# Antibody recognition of a Capnocytophaga winged helix-turn-helix protein

The target is a winged helix-turn-helix domain-containing protein from Capnocytophaga, possibly a single domain of it: MFLKSILRKDLEQDPQKNLTATQEKILAAIQAKPEITQKELAQFIGITLDGIKYHIKNMNKLGIIKHKDSTKSGKWIIIK

The starting antibody Fv, with each chain numbered sequentially, is: VH: EVQLVESGGGLVQPGGSLRLSCAASGYTINDRWIHWVRQAPGKGLEWIGGIIPKFGAIIFSPKFKGRFTISADTSKNTAYLQMNSLRAEDTAVYYCARQGDNGGFDYWGQGTLVTVSS VL: DIQMTQSPSSLSASVGDRVTITCRASSSIESDLFHWYQQKPGKAPKLLIYSASKLQSGVPSRFSGSRSGTDFTLTISSLQPEDFATYYCQQNSLPPTFGQGTKVEIK

Predicted starting complex, target first:
Amino acid sequence: MFLKSILRKDLEQDPQKNLTATQEKILAAIQAKPEITQKELAQFIGITLDGIKYHIKNMNKLGIIKHKDSTKSGKWIIIK
Amino acid sequence: EVQLVESGGGLVQPGGSLRLSCAASGYTINDRWIHWVRQAPGKGLEWIGGIIPKFGAIIFSPKFKGRFTISADTSKNTAYLQMNSLRAEDTAVYYCARQGDNGGFDYWGQGTLVTVSS
Amino acid sequence: DIQMTQSPSSLSASVGDRVTITCRASSSIESDLFHWYQQKPGKAPKLLIYSASKLQSGVPSRFSGSRSGTDFTLTISSLQPEDFATYYCQQNSLPPTFGQGTKVEIK
Repeated sequence: MFLKSILRKDLEQDPQKNLTATQEKILAAIQAKPEITQKELAQFIGITLDGIKYHIKNMNKLGIIKHKDSTKSGKWIIIK
Repeated sequence: EVQLVESGGGLVQPGGSLRLSCAASGYTINDRWIHWVRQAPGKGLEWIGGIIPKFGAIIFSPKFKGRFTISADTSKNTAYLQMNSLRAEDTAVYYCARQGDNGGFDYWGQGTLVTVSS
Repeated sequence: DIQMTQSPSSLSASVGDRVTITCRASSSIESDLFHWYQQKPGKAPKLLIYSASKLQSGVPSRFSGSRSGTDFTLTISSLQPEDFATYYCQQNSLPPTFGQGTKVEIK
């Protein structure tokens, strides 16, 4: 389990990327664990599940991420 | 019904060590952050660190890194704060607190007093 | 680290007064990461408002919270005797930081 480094100052907010601090942590968590669930994101980031769903929806609308469910386990894909 | 109980506080001399326990009941600690927060007499709240056992993640205020460690034993539903090289300025009431689903610290123990005095 | 600065450090008020406490963040934070706590002497803190404006279960409706930019405000619309306490703001972007506290005293 190597998600602990993401919670420190390793990820600074970058206004030029138009991501909130929470969205940057979501992105970093997905990079570290592509199969992470929304419930696990809520637990790890420390916000409500609805808050995670809201951010995921907006990041998906912006074309930053999507969820590929070609298998039972599904994975997040980061779109540059 | 959710309850946190701190124990292990007491009088200790400078340079000594002490281990605090945070025993949880009414929920299982694996899936939630547990934080340690202290309050010196007449002072404000000072966050020390936290652990979420499910992910093996531990975070610390830089002020305490190197002297304090945090651990958990999920089979005992208990978190621990190990304090080493104690100083007079570490005298405080020590709380543990659970981070709830809304991100706030929704349950706190009653605190345990640590007095560091020669 | 995000620093949280409360003002005032203390205030005196009478029962029935409208009380406003401000907490300023050193940089922008999301409302979901901001919380208010109440602490009475000899007691542990109690979560009062979460996500800047949402009341924790069991908290009276005279308490409210709001945000304007980096300024977060706790308001007690009509102060009651049980509201004399110290109030702390908190951001929790992990790691959390607390404000230094605001003591509300009887006038």

Every structure and binding effect described here is a computed estimate, presumably a reasonable one, and none has been measured.

## CDR-H2 and CDR-H3 beside Glu40 to Gly46

The first design makes the change H:F55W in CDR-H2, and its predicted affinity is lower than that of the starting antibody. (H: and L: mark the antibody's heavy and light chains; residues without a prefix belong to the target.) H:Phe55 rests against Glu40, Gln43 and Phe44 on a target helix. With tryptophan there, the complex cannot be modelled reliably. The larger indole may fit poorly on a surface that suits a phenyl ring. The starting antibody remains the current lead.

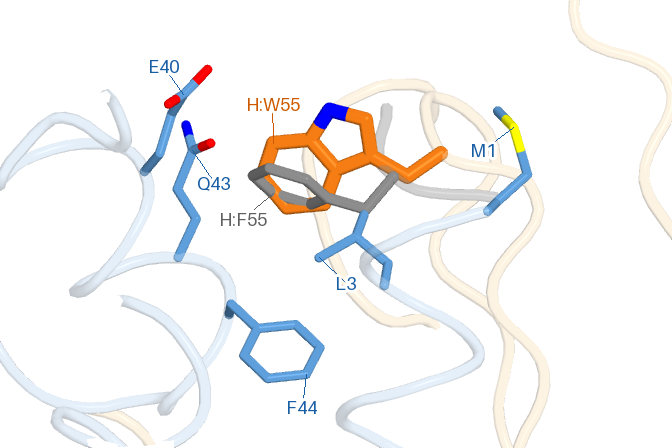
H:F55W near Glu40, Gln43 and Phe44, with the old side chain in gray, the new one in orange and target residues in blue. Only one of the repeated predictions is pictured each time, with dashes for its possible hydrogen bonds; the text counts only contacts that most of the models share.

H:G103R, in CDR-H3, is predicted to weaken binding. The glycine only grazes Gly46, and the arginine design has no dependable binding geometry. A long, charged side chain may lack room here, or the loop may need glycine's flexibility. The change is dropped.

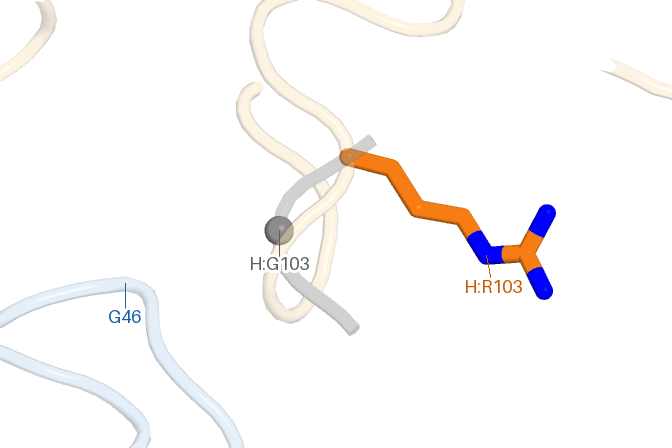
H:G103R beside Gly46.

H:Q99L, in the same loop, is disfavored by the calculation. H:Gln99 forms a hydrogen bond with the backbone of Gly46, whereas leucine can only lie against that residue. Elsewhere, L:Glu30 gains a hydrogen bond to the Ala21 backbone, and the backbone of L:Leu94 loses one to Lys25. A polar amide seems a better neighbour for the exposed target backbone than a hydrocarbon, and glutamine stays.

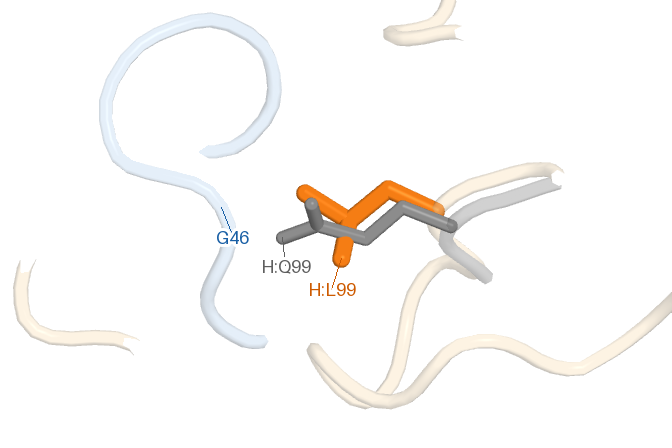
H:Q99L beside Gly46.

## The light-chain and heavy-chain sides of the interface

A design combining L:E30I and L:D32S in CDR-L1 with L:L94I in CDR-L3 is expected to be a much weaker binder. In the current lead, L:Glu30 hydrogen-bonds to Thr20, Thr22 and His55, while L:Asp32 just reaches Gly51. L:Leu94 lies against Ile45 and bonds through its backbone to Lys25. The variant cannot be placed on the target with confidence. Isoleucine cannot make the glutamate's side-chain hydrogen bonds, which is a plausible cause, but the three effects cannot be separated. None of the changes is kept.

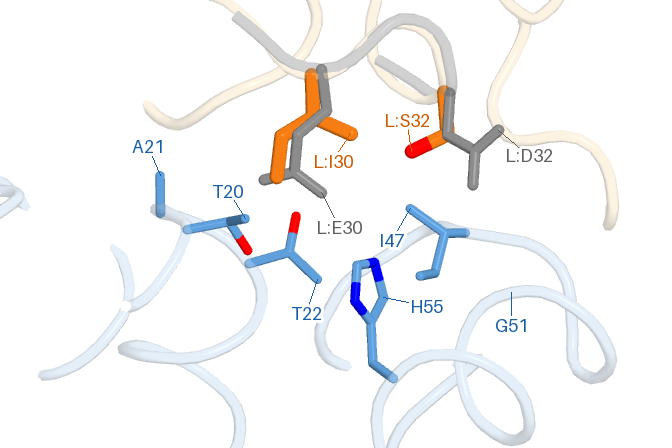
L:E30I and L:D32S near Thr20, Thr22, Gly51 and His55, with the variant laid onto the earlier design's pose.

With H:D31N, H:I52V and H:D101N, one in each heavy-chain CDR, predicted binding is sharply reduced. H:Asp31 brushes Gln43, H:Ile52 sits against it, and the backbone of H:Asp101 hydrogen-bonds to that of Thr48. No reliable complex emerges for the variant. Together these conservative changes remove two negative charges and trim a hydrophobic side chain, but the contacts do not show which matters. The current lead stands.

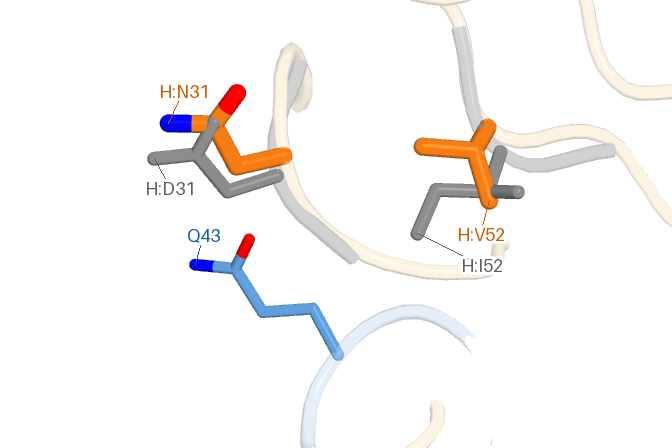
H:I52V and H:D31N near Gln43, with the variant superimposed on the earlier design's pose.

H:I59A, in CDR-H2, leaves predicted binding essentially unchanged. The isoleucine has no consistent target contact, and the alanine only skims Leu7. Elsewhere, H:Trp33 settles against Phe44, and L:Asp32 and L:Leu33 against Ile47, while the hydrogen bonds from H:Gln99 to Gly46 and from H:Asp101 to Thr48 disappear. These gains and losses may roughly cancel. The change is not adopted.

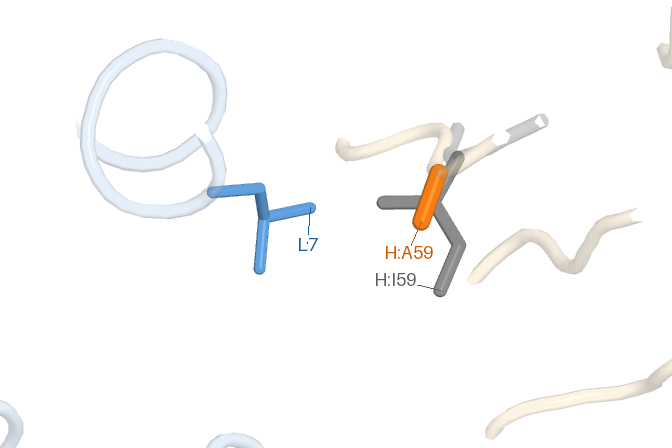
H:I59A near Leu7.

Predicted affinity is also about the same with H:D31E in CDR-H1, L:S28N in CDR-L1 and L:P95Q in CDR-L3. The longer H:Glu31 forms a hydrogen bond with Gln43, which the aspartate scarcely reaches, but the bond between L:Leu94 and Lys25 is lost. Neither changed light-chain position engages the target steadily, before or after. A new hydrogen bond thus need not bring a net gain, and the starting antibody is still the current lead.

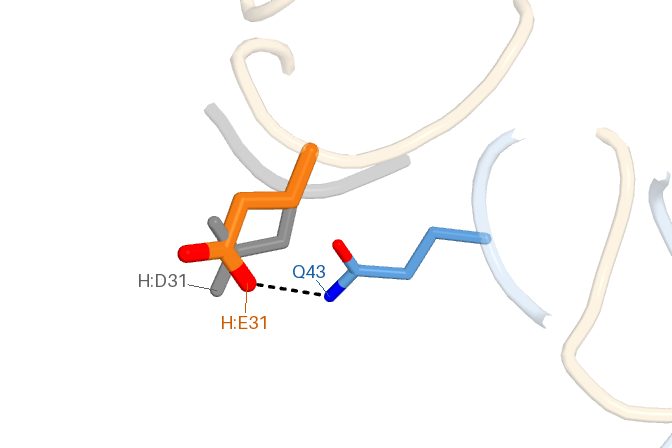
H:D31E beside Gln43.

## CDR-L1 and CDR-H2, from His55 to Phe44

L:D32E is predicted to strengthen binding. The aspartate makes only glancing contact with Gly51, but the glutamate lies against Ile47 and His55 and hydrogen-bonds to the histidine. L:Glu30 gives up its own bond to His55. The extra methylene apparently lets one side chain cover nonpolar surface and also reach a polar partner, with no change in charge. This design becomes the current lead.

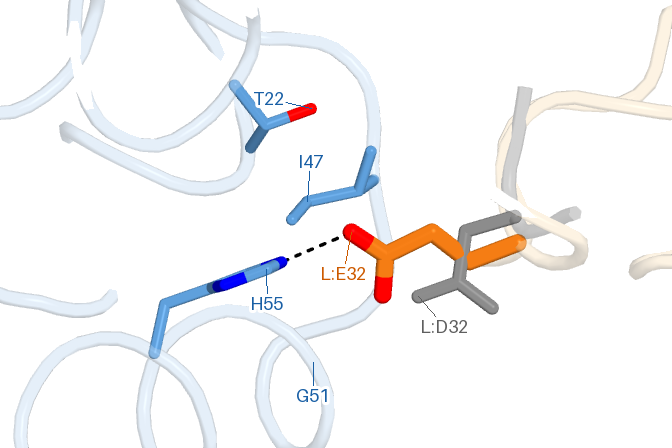
L:D32E among Thr22, Ile47, Gly51 and His55.

Adding H:I52F, L:I29V and L:E30D is favored by the calculation. H:Phe52 keeps the isoleucine's contact with Gln43 and extends to Phe44. The shorter L:Asp30 retains a hydrogen bond to Thr22 but lets go of Thr20, and L:29 has no regular target contact as either residue.

Around them, H:Trp33 closes against Phe44 and L:Leu33 against Ile47. H:Trp33 and H:Lys54 lose their hydrogen bonds to Gln43, and H:Ala57 leaves Lys4. Better burial of Phe44 and Ile47 may outweigh these losses, although no single change can take the credit. All three enter the current lead.

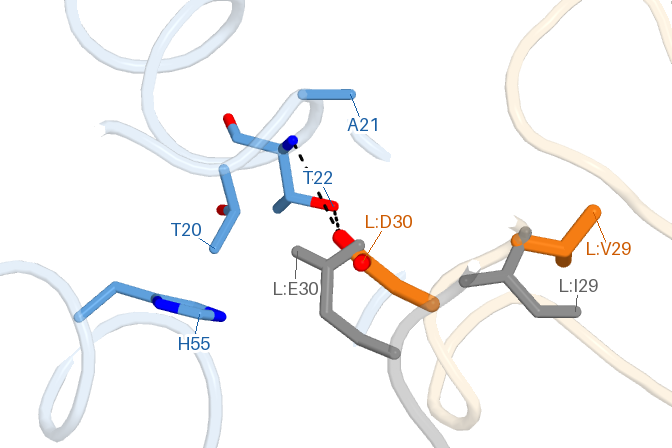
L:E30D and L:I29V near Thr20, Ala21, Thr22 and His55.

## The heavy-chain loops around Phe44 and Gly46

H:Q99R gives a far lower predicted affinity. In the current lead, H:Gln99 makes only light contact with Gln43 and Gly46, and with arginine the position of the antibody becomes uncertain. Those slight contacts do not explain so large an effect. Since leucine is also disfavored, the site may call for a side chain that is polar, neutral and modest in size. Glutamine is retained.

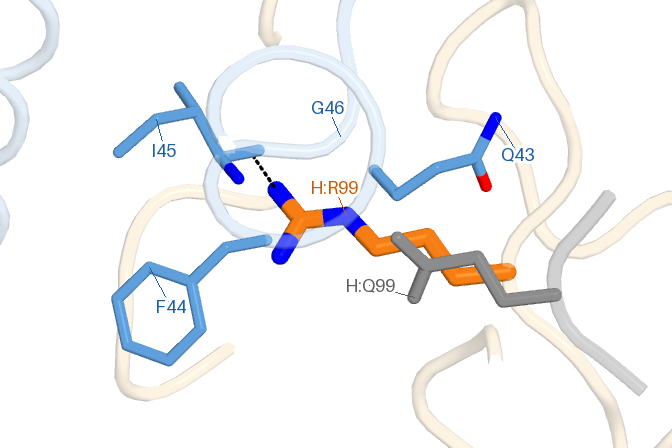
H:Q99R near Gln43, Phe44, Ile45 and Gly46.

With H:A57Q, in CDR-H2, predicted binding is improved. Alanine hardly reaches Phe44, whereas glutamine lies against both Phe44 and Leu3, and nearby H:Phe55 gains contact with Ile36. No new hydrogen bond appears, so the benefit probably comes from a longer side chain filling space beside the hydrophobic patch. The change joins the current lead.

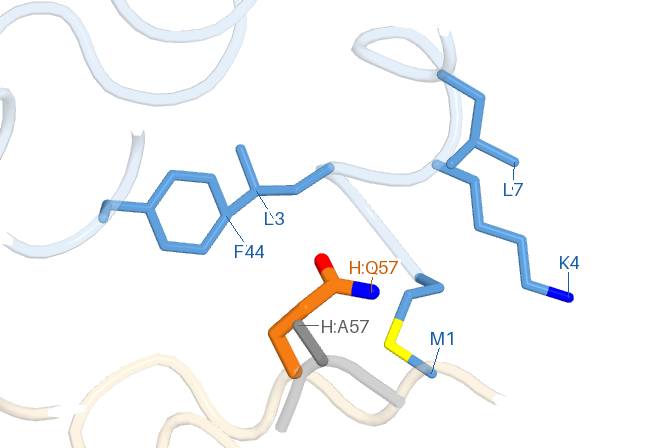
H:A57Q near Leu3, Lys4, Leu7 and Phe44.

The CDR-H3 combination H:Q99D, H:N102W and H:G103I is strongly disfavored by the calculation. The original residues all lightly touch Gly46, with H:Gln99 also skimming Gln43 and Phe44, and H:Asn102 skimming Ile47 and Thr48. The variant yields no trustworthy arrangement. A new charge and two bulkier side chains may crowd or reshape a loop that runs close to the target, though their separate effects are unknown. The design is set aside.

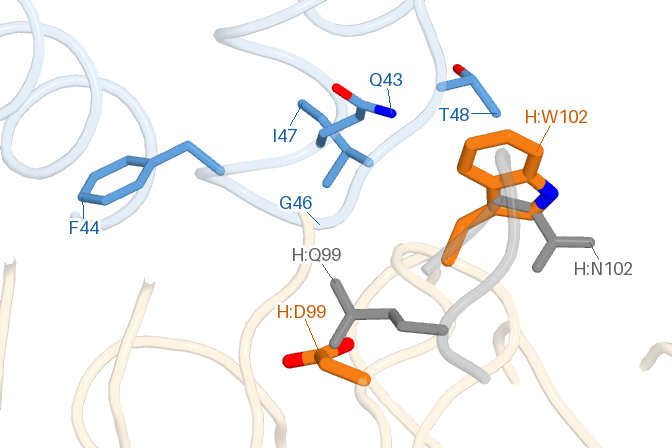
H:N102W and H:Q99D beside the stretch from Gln43 to Thr48.

## CDR-L1 and CDR-H1 at Thr22, His55 and Phe44

L:D30W is predicted to weaken binding greatly. L:Asp30 hydrogen-bonds to both the side chain and the backbone of Thr22, and the tryptophan design finds no convincing fit. A carboxylate can accept bonds from a hydroxyl and a backbone NH, a role that a bulky indole cannot fill. This reading agrees with the tolerance of glutamate and with the poor showing of the earlier design containing isoleucine here. Aspartate stays.

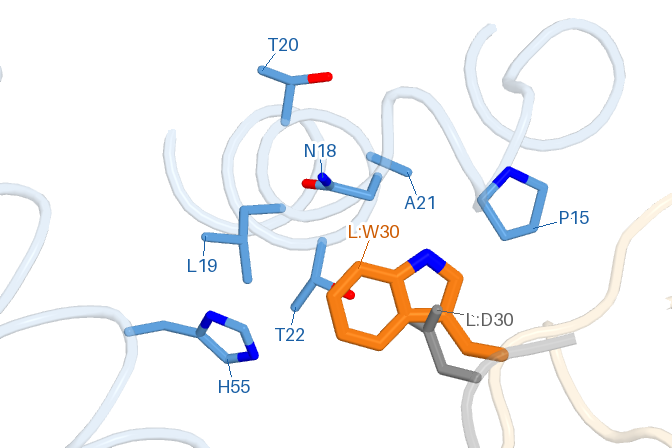
L:D30W near Thr20, Ala21, Thr22 and His55.

The L:E32T design is expected to be a weaker binder than the current lead. Glutamate covers Ile47 and His55 and hydrogen-bonds to the latter, while threonine merely brushes Gly46 and Ile47. Like the original aspartate, it seems too short to reach His55, and it also lacks the charge. Glutamate is kept.

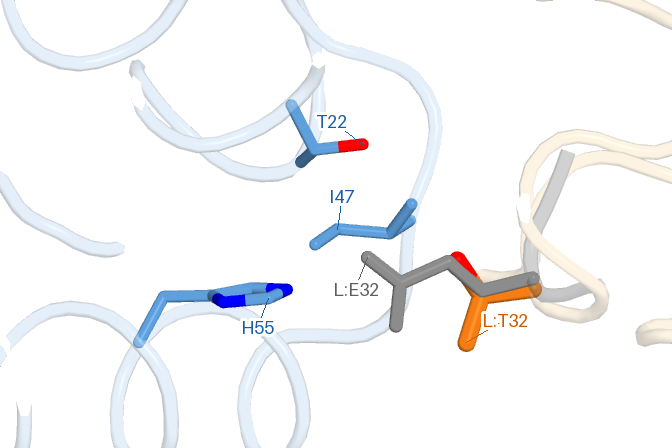
L:E32T near Thr22, Ile47 and His55.

For H:W33E, in CDR-H1, predicted binding is greatly reduced. The tryptophan lies against Phe44 and hydrogen-bonds to its backbone, and with glutamate no well-defined complex is obtained. The indole offers both a broad nonpolar face and an NH donor. A carboxylate offers neither, which probably explains the loss. The change is rejected.

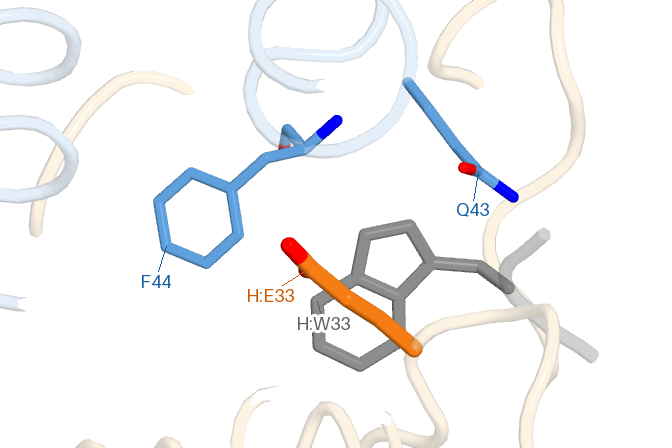
H:W33E beside Gln43 and Phe44.

## The interface as a whole

The best design overall carries H:I52F, H:A57Q, L:I29V, L:E30D and L:D32E. Its predicted affinity is far higher than that of the starting antibody, although the modelled interface is only moderately certain.

Its sequence is: VH: EVQLVESGGGLVQPGGSLRLSCAASGYTINDRWIHWVRQAPGKGLEWIGGIFPKFGQIIFSPKFKGRFTISADTSKNTAYLQMNSLRAEDTAVYYCARQGDNGGFDYWGQGTLVTVSS VL: DIQMTQSPSSLSASVGDRVTITCRASSSVDSELFHWYQQKPGKAPKLLIYSASKLQSGVPSRFSGSRSGTDFTLTISSLQPEDFATYYCQQNSLPPTFGQGTKVEIK

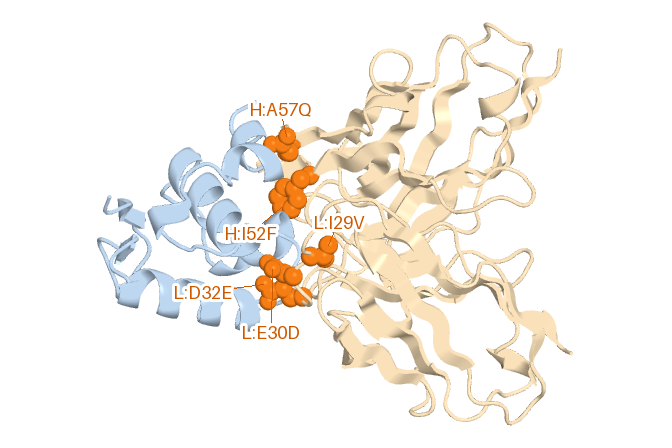
The final complex, with the target in pale blue, the antibody in pale orange and the side chains that differ from the start as orange spheres.

The predictions favor a heavy chain that surrounds Phe44 with aromatic side chains. H:Trp33 supplies both a ring and a backbone-directed hydrogen bond, H:Phe52 covers Gln43 and Phe44, and H:Phe55 extends the contact to Leu3, Lys33, Ile36 and Glu40. Glutamine at H:57 fills space beside Leu3 and Phe44, while H:Lys54 forms a salt bridge with Glu40.

On the light chain, the predictions favor acidic side chains of suitable reach: aspartate or glutamate at L:30 for Thr22, and glutamate at L:32 for His55 and Ile47. L:Leu33 adds nonpolar contact with Ile47, and the backbones of L:Ser93 and L:Leu94 hydrogen-bond to Lys25.

The calculations argue against placing a charge at H:33, enlarging H:Phe55 to tryptophan, putting a bulky nonpolar group at L:30 or shortening L:Glu32. In CDR-H3, they favor keeping a neutral amide at H:99 and glycine at H:103, even though both touch the target only lightly.